Antibody Fv design against a GIY-YIG domain protein

The target is a GIY-YIG domain-containing protein from the Patescibacteria group.

Target (residues cited without a prefix): MYFVYMIKNDFDKLYVGITEDLKNRLFYHNSKMGAEFTKGKAKFSMVFSEEYDTLMEARKREIQIKKWRRDKKEKLIDLYNKNISTKLSKHVDE

Starting binder (H: heavy chain, L: light chain, each numbered sequentially): VH: EVQLQQSGAELVKPGASVKISCKASGYIFTFFSMNWVKQSRGKSLEWIGYIRPSSGSTNYNQRFKGKATLTVDKSSSTAYIQLNSLTSEDSAVYYCARVDDMLAFAMDYWGQGTSVTVSS VL: DIVMTQTTSSLSASLGDRVTISCRASQDVFDFSNWYQQKPDGTVKLLLYYTSKLYSGVPSRFSGSGSGTDYSLTISNLEPEDIATYYCQQSFQTPFTFGGGTKLEIK

The predicted pose of the binder on its target:
Amino acid sequence: MYFVYMIKNDFDKLYVGITEDLKNRLFYHNSKMGAEFTKGKAKFSMVFSEEYDTLMEARKREIQIKKWRRDKKEKLIDLYNKNISTKLSKHVDE
Amino acid sequence: EVQLQQSGAELVKPGASVKISCKASGYIFTFFSMNWVKQSRGKSLEWIGYIRPSSGSTNYNQRFKGKATLTVDKSSSTAYIQLNSLTSEDSAVYYCARVDDMLAFAMDYWGQGTSVTVSS
Amino acid sequence: DIVMTQTTSSLSASLGDRVTISCRASQDVFDFSNWYQQKPDGTVKLLLYYTSKLYSGVPSRFSGSGSGTDYSLTISNLEPEDIATYYCQQSFQTPFTFGGGTKLEIK
Repeated sequence: MYFVYMIKNDFDKLYVGITEDLKNRLFYHNSKMGAEFTKGKAKFSMVFSEEYDTLMEARKREIQIKKWRRDKKEKLIDLYNKNISTKLSKHVDE
Repeated sequence: EVQLQQSGAELVKPGASVKISCKASGYIFTFFSMNWVKQSRGKSLEWIGYIRPSSGSTNYNQRFKGKATLTVDKSSSTAYIQLNSLTSEDSAVYYCARVDDMLAFAMDYWGQGTSVTVSS
Repeated sequence: DIVMTQTTSSLSASLGDRVTISCRASQDVFDFSNWYQQKPDGTVKLLLYYTSKLYSGVPSRFSGSGSGTDYSLTISNLEPEDIATYYCQQSFQTPFTFGGGTKLEIK
């Protein structure tokens, strides 16, 4: 099981990646910047995820999402927050 | 400092089994998958599979299913590969390697390798 | 399985030279190609990941390029420590697969 995910911090930095464990990956992102990082503003939160059975499927989706402009990525996050399917292209307003 | 320390060389007879250890230090063991790679003399590197220490889940190269079994001991930050029913074709150097999915799933740290020699 | 092919198995060059090692994938790997150095003592190190990203601590004389099915590693200003075998690898899909290696010798 593979997840395509996005994380965001308070400085509006957005990262797109793949992992098999969302919690461990989020903790890793936040821990590698040292103890002061846990004080908040640079702290990442999970803002989007999609689940895939194979690495190849997740790779193709990751490649697709990484090519999008920021506003299209933000639309995907909005759909995710509203519990609307993120895998239907008509929902993302091409 | 990230280190992967493997157990020592093995000289074994055909039909036996061996278990190689890979002790990790300098990082949080559960954050990265542990991969195993075989290198036969005069041949390229072959990916055997990986184990995810956080869950114990595995992904095997089909060529090594039934030959290799991957396990971990989280309390000692140690990964293991067990090789069964050894033949001369199993004689090789076996590496453990950490994979970082943020680095395109590249193997960023490698153990020193463990030589397995199967002789009659 | 994706086959990674390094057609040059052995390469000889002089100190200070620039060399390029090629790797071809049997299908598009979408830039998920990585490069490793194996020293004669068996020590393996990551050089480059995702085609062209330089791994931390690797000298800038190493660079990577490519797309689709064609990838390459370039070493500029060859030094004695560059005596090694170089492997490409795809990490686009499992099983992960390696090229056959290119042994670099300094004459």

All structures and binding outcomes here are computed, not measured.

1. H:T30 hydrogen-bonds to N24 through the backbone, L:Q93 rests on M56, and L:F96 on L55. Do H:T30H, L:Q93H and L:F96I make the starting design, the initial reference, a better binder? Prediction: No, a far worse one. The variant has no reliable placement on the target, so no substitution can be singled out.

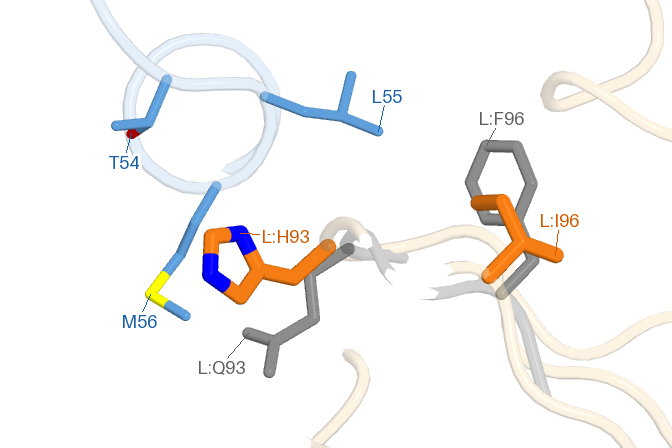
L:Q93H and L:F96I near T54, L55 and M56, with old side chains gray, new ones orange and target residues blue. In every panel, a dashed line is a polar contact in that particular model; the discussion ignores those that don't recur across predictions.

2. H:F32 lies against Y28, and L:F96 against L55. Would you expect H:F32L with L:F96Y to help the binder engage the target? Prediction: No, they should greatly hinder engagement. No dependable pose emerges. Although both substitutions look conservative, these nonpolar contacts may need phenylalanine's particular shape.

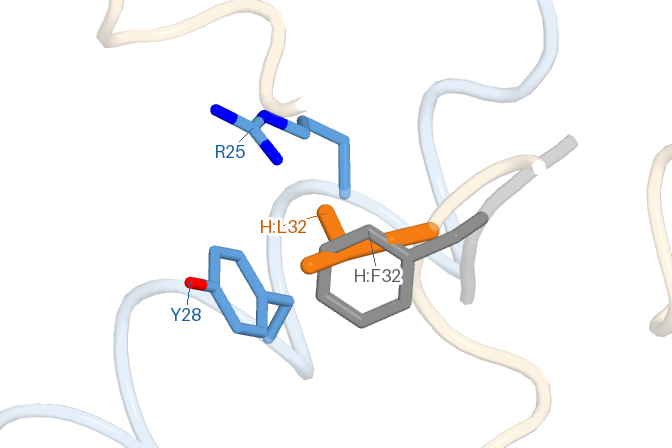
H:F32L beside R25 and Y28.

3. H:Y50 hydrogen-bonds to Y2 and E20, L:F32 covers R59 and I63, and L:T94 grazes Y2 and L55. Imagine a version with H:Y50F, L:F32I and L:T94R: how would its affinity compare? Prediction: Much lower than the reference. Its pose is uncertain. Phenylalanine lacks tyrosine's hydrogen-bonding hydroxyl, one possible cause.

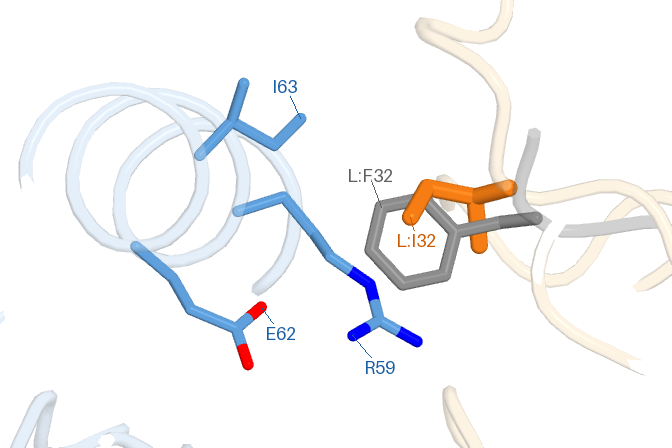
L:F32I near R59, E62 and I63.

4. H:R52 forms a salt bridge with E20, while H:A104 and L:S91 make backbone hydrogen bonds to R59. Does the H:R52N, H:A104T, L:S91T variant hold on more tightly? Prediction: Seemingly yes, and it becomes the reference. Both threonines keep the bonds to R59, but H:N52 only brushes E20 and D21, and H:F105 no longer leans on R59. The salt bridge appears dispensable, though these contacts do not explain the gain.

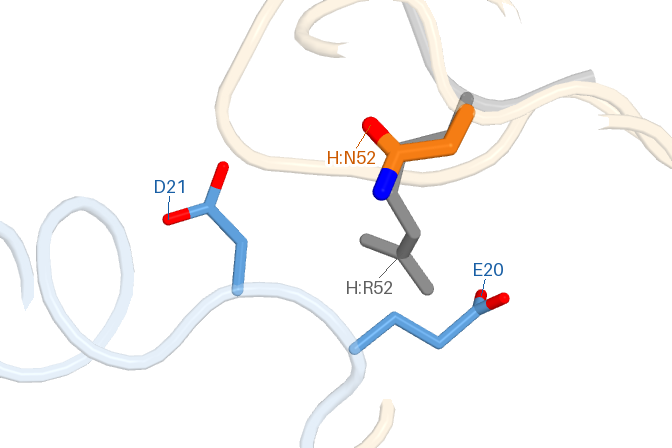
H:R52N beside E20 and D21.

5. H:F32 meets Y28, H:F105 nestles against Y2, I18 and L55, and L:F32 covers R59 and I63. Do H:F32L, H:F105Y and L:F32D make a better binder? Prediction: No, a much worse one. No convincing complex forms in the model. Losing two rings and adding polar groups beside nonpolar side chains could both contribute.

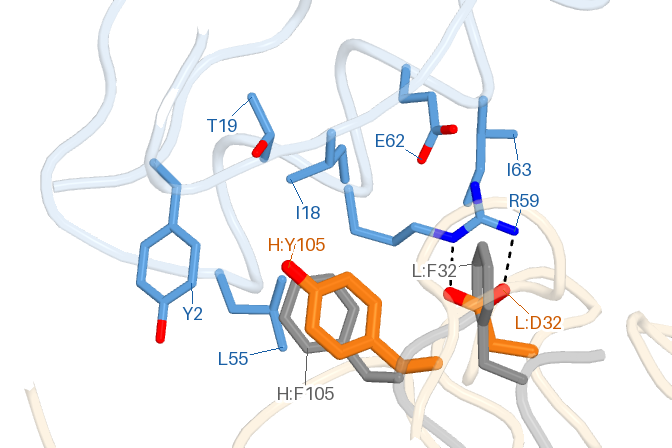
H:F105Y and L:F32D among I18, L55, R59 and I63.

6. H:F31 sits against N24, F27 and Y28, H:D101 pairs with R25 and hydrogen-bonds to T19, and L:F32 covers R59 and I63. Should H:F31D, H:D101R and L:F32R help engagement? Prediction: No, they should hinder it severely. The binder finds no settled position. Arginines introduced near R25 and R59 plausibly bring repulsion.

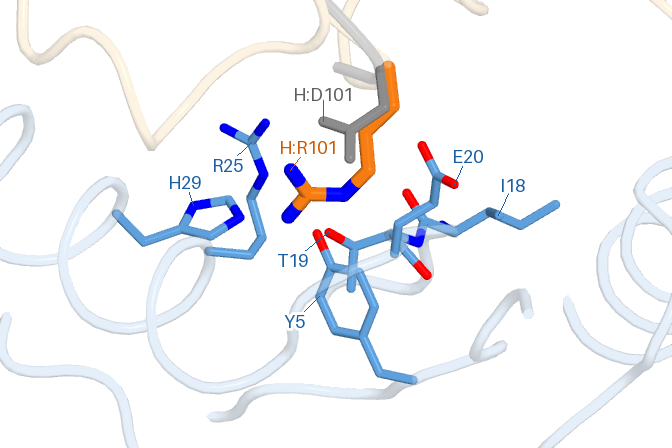
H:D101R, laid onto the earlier design's pose, near T19, E20 and R25.

7. H:S54 hydrogen-bonds to D21 and N24, H:T104 bonds to R59 through the backbone, and L:F30 touches I63. With H:S54Y, H:T104R and L:F30Y, how would affinity compare? Prediction: Roughly unchanged, so the reference stays. H:Y54 lies against D21 and N24, and L:Y30 still touches I63. H:R104 keeps the backbone bond and pairs with E62, but nearby K66 may offset that attraction.

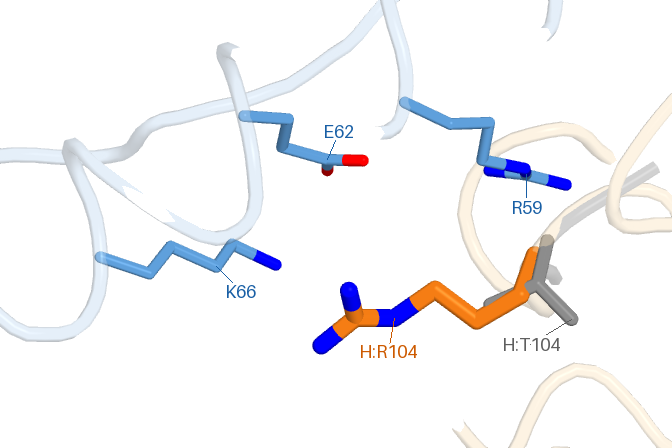
H:T104R near R59, E62 and K66.

8. H:Y50 bonds to Y2 and E20, H:D101 to T19 and R25, and L:F96 rests on L55. Does the H:Y50Q, H:D101N, L:F96V variant hold on more tightly? Prediction: Seemingly not; its grip loosens sharply. No trustworthy pose results. Asparagine cannot form the salt bridge with R25, and valine may be too short for L55.

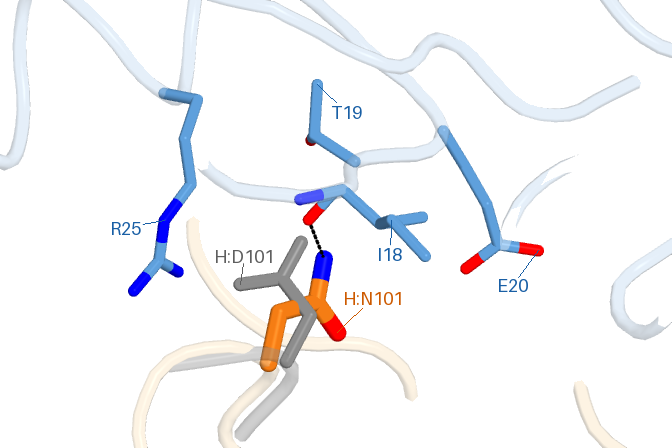
H:D101N near T19, E20 and R25.

9. H:T104 has its backbone bond to R59, L:F32 covers R59 and I63, and L:Q93 rests on M56. Do H:T104G, L:F32Y and L:Q93D make a better binder? Prediction: No, it is about the same, and none is kept. L:Y32 adds a hydrogen bond to E62 and L:D93 one to the M56 backbone, while L:F92 loses K60. Even glycine preserves the R59 bond, suggesting that it tolerates varied side chains at H:104.

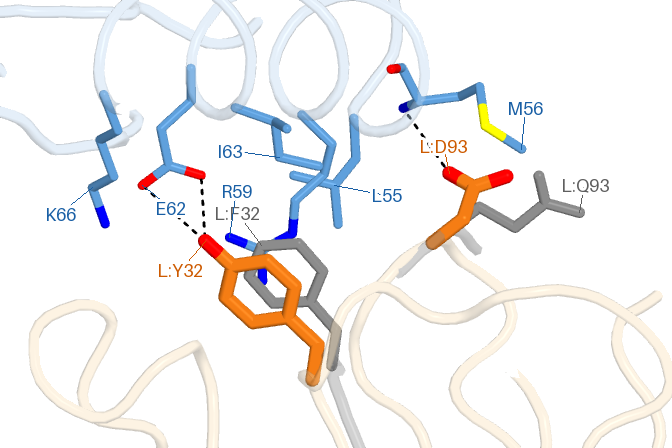
L:F32Y and L:Q93D near M56, R59, E62 and I63.

10. H:F31 lies against N24, F27 and Y28, and L:T91 makes a backbone bond to R59. Would you expect H:F31H with L:T91Y to help engagement? Prediction: No, they should hinder it badly. The binding geometry is unresolved. Histidine may be too polar for the aromatic patch, or tyrosine too bulky beside R59.

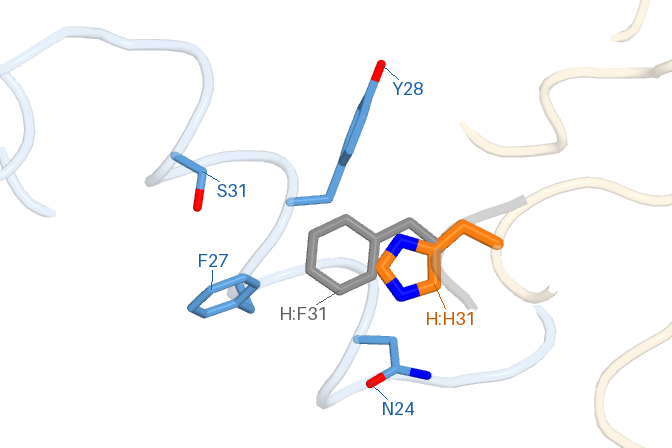
H:F31H beside N24, F27, Y28 and S31.

11. H:F31 contacts N24, F27 and Y28, H:Y50 bonds to Y2 and E20, and H:F105 meets Y2, I18 and L55. Imagine H:F31I, H:Y50H and H:F105I together: how would affinity compare? Prediction: Lower than the reference. H:I31 loses N24, H:H50 loses Y2, and H:I105 trades Y2 and I18 for R59. H:S54 also loses its hydrogen bonds. The smaller side chains probably fill the surface less well.

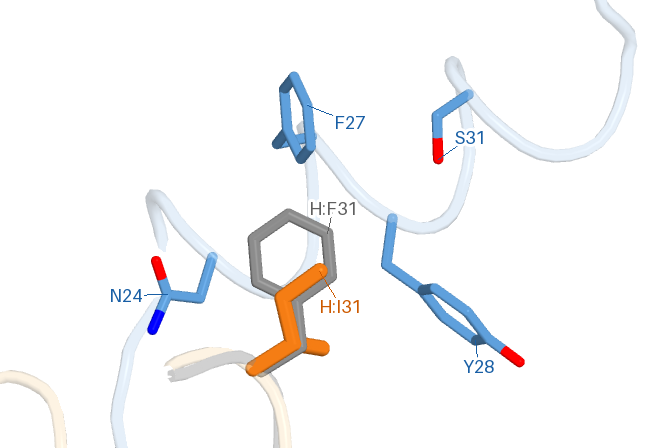
H:F31I beside N24, F27, Y28 and S31.

12. H:S54 hydrogen-bonds to D21 and N24, and L:Q93 rests on M56. Does the H:S54Y, L:Q93D variant hold on more tightly? Prediction: Seemingly yes, and both substitutions join the reference. H:Y54 spreads over D21 and N24, while L:D93 keeps M56 and hydrogen-bonds to its backbone. Either could be responsible. Each appeared earlier in a neutral variant, where accompanying substitutions may have masked a benefit.

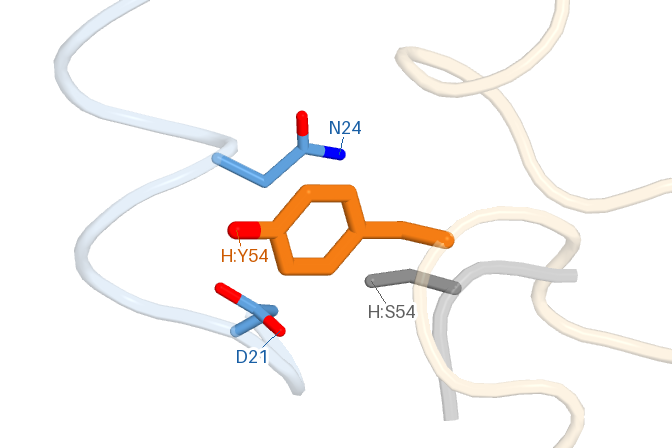
H:S54Y beside D21 and N24.

13. H:Y50 bonds to Y2 and E20, L:F30 touches I63, and L:F96 touches L55. Do H:Y50K, L:F30D and L:F96D make a better binder? Prediction: No, a worse one. H:K50 forms a salt bridge with E20 but loses Y2. L:D30 stays against I63, whereas L:D96 loses steady contact. Carboxylates are probably poor partners for these nonpolar side chains.

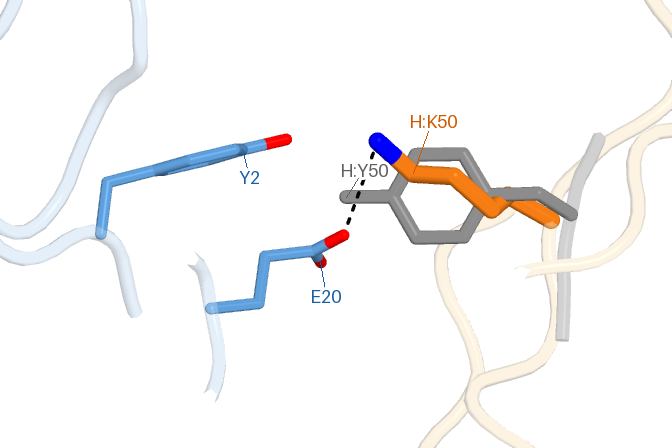
H:Y50K beside Y2 and E20.

14. H:F31 contacts N24, F27 and Y28 and makes a backbone bond to R25, as H:T104 does to R59. Should H:F31L with H:T104S help engagement? Prediction: No, they should hinder it. H:L31 keeps the packing but loses the R25 bond, H:S104 keeps its bond, and H:D100 gains a salt bridge with R25. These contacts hardly explain the decline; perhaps a flat ring suits F27 and Y28 better.

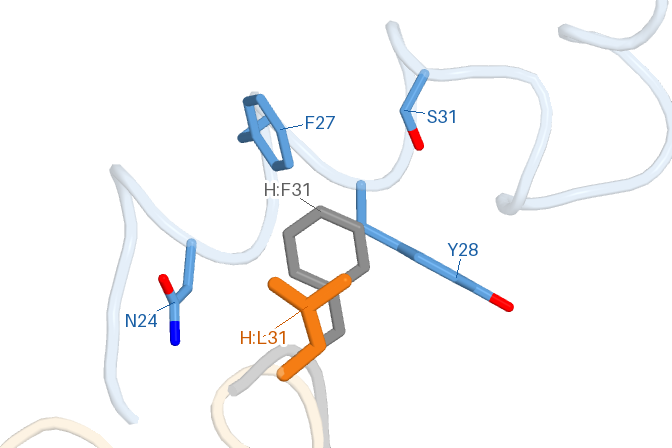
H:F31L beside N24, F27, Y28 and S31.

15. H:L103 and H:D108, in CDR-H3, have no lasting target contact, while L:F32 covers R59 and I63. With H:L103D, H:D108A and L:F32I, how would affinity compare? Prediction: Much higher, making this the reference. H:D103 forms a salt bridge with R25, lies against G17, and hydrogen-bonds to Y5, Y15, the I18 backbone and, by a backbone bond, R59. H:D101 gives up T19 and its salt bridge, bonding instead to Y28 and, through the backbone, R25. H:A108 stays clear of the target, and L:I32 retains only R59. A carboxylate satisfying this cluster of donors is the likeliest cause, although no variant isolates it.

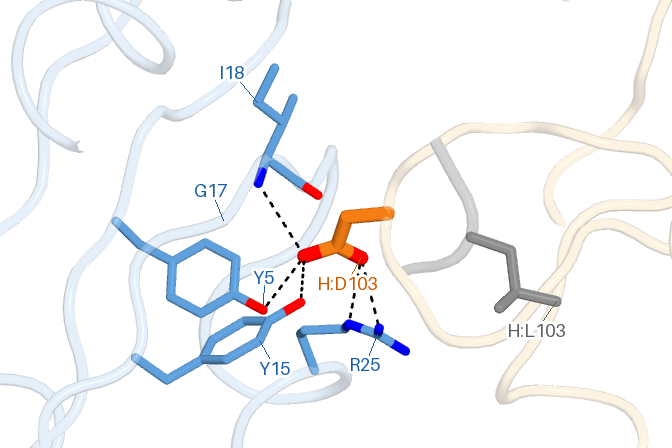
H:L103D among Y5, Y15, G17, I18 and R25, with the old binder laid onto the new pose.

16. H:F32 lies against Y28, and L:T94 skims Y2 and L55. Does the H:F32S, L:T94S variant hold on more tightly? Prediction: Seemingly not; its grip loosens greatly. H:S32 has no stable contact, and L:S94 just grazes L55. The bonds from H:D101 to Y28, H:D103 to Y15 and L:D93 to M56 also disappear, suggesting that the ring helps seat the wider interface.

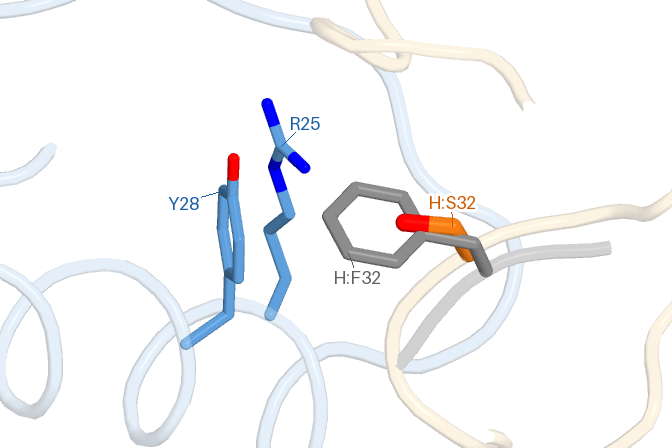
H:F32S beside R25 and Y28.

17. H:T30 makes a backbone bond to N24, H:Y54 covers D21 and N24, and L:T91 makes a backbone bond to R59. Do H:T30V, H:Y54I and L:T91R make a better binder? Prediction: No, a far worse one. The model cannot place it with confidence. Like the earlier tyrosine, arginine at L:91 may crowd R59, and it adds a like charge.

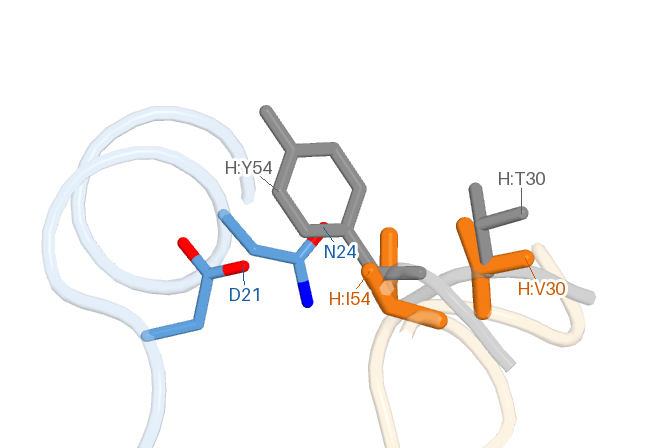
H:Y54I and H:T30V near D21 and N24.

18. H:F31 now meets F27, Y28 and S31, L:F92 spans M56, R59 and K60, and L:D93 bonds to the M56 backbone. Would you expect H:F31I, L:F92S and L:D93E to help engagement? Prediction: No, they should strongly hinder it. H:I31 keeps F27 and Y28, and L:E93 keeps its bond, but L:S92 makes only glancing contact. H:T104 and L:T91 both release R59, so the L:F92 ring may help hold that arginine in place.

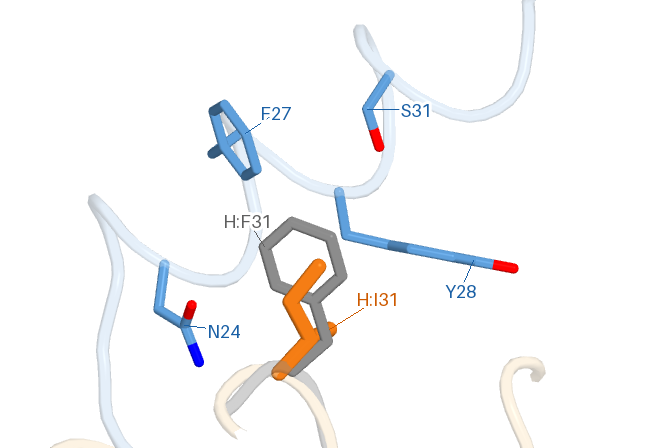
H:F31I beside N24, F27, Y28 and S31.

The best design overall is variant 15, predicted to bind far better than the start. It carries H:R52N, H:S54Y, H:L103D, H:A104T, H:D108A, L:F32I, L:S91T and L:Q93D.

Final binder: VH: EVQLQQSGAELVKPGASVKISCKASGYIFTFFSMNWVKQSRGKSLEWIGYINPYSGSTNYNQRFKGKATLTVDKSSSTAYIQLNSLTSEDSAVYYCARVDDMDTFAMAYWGQGTSVTVSS VL: DIVMTQTTSSLSASLGDRVTISCRASQDVFDISNWYQQKPDGTVKLLLYYTSKLYSGVPSRFSGSGSGTDYSLTISNLEPEDIATYYCQQTFDTPFTFGGGTKLEIK

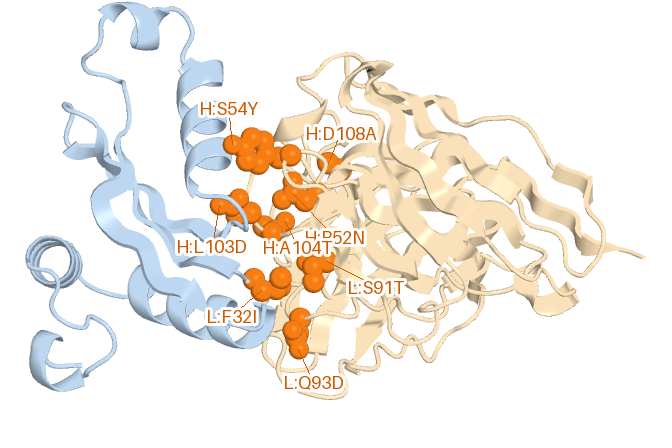
The whole final complex, with the target pale blue, the binder pale orange and side chains that differ from the start as orange spheres.

For this target, the predictions favor an aspartate at H:103, reaching Y5, Y15 and R25, with phenylalanines around it: H:F31 and H:F32 at the F27 and Y28 patch, H:F105 and L:F96 at L55, and L:F92 along M56, R59 and K60. They also favor tyrosine at H:50 for Y2 and E20, a small residue at L:91 beside R59, and the pairing of H:Y54 over D21 and N24 with L:D93 at M56. H:104 and L:32 appear more tolerant.

The predictions argue against shrinking those phenylalanines or making them polar, against bulk at L:91, and against arginine at H:101 or L:32, near the target's own arginines. Because every variant combines substitutions, these preferences remain inferences.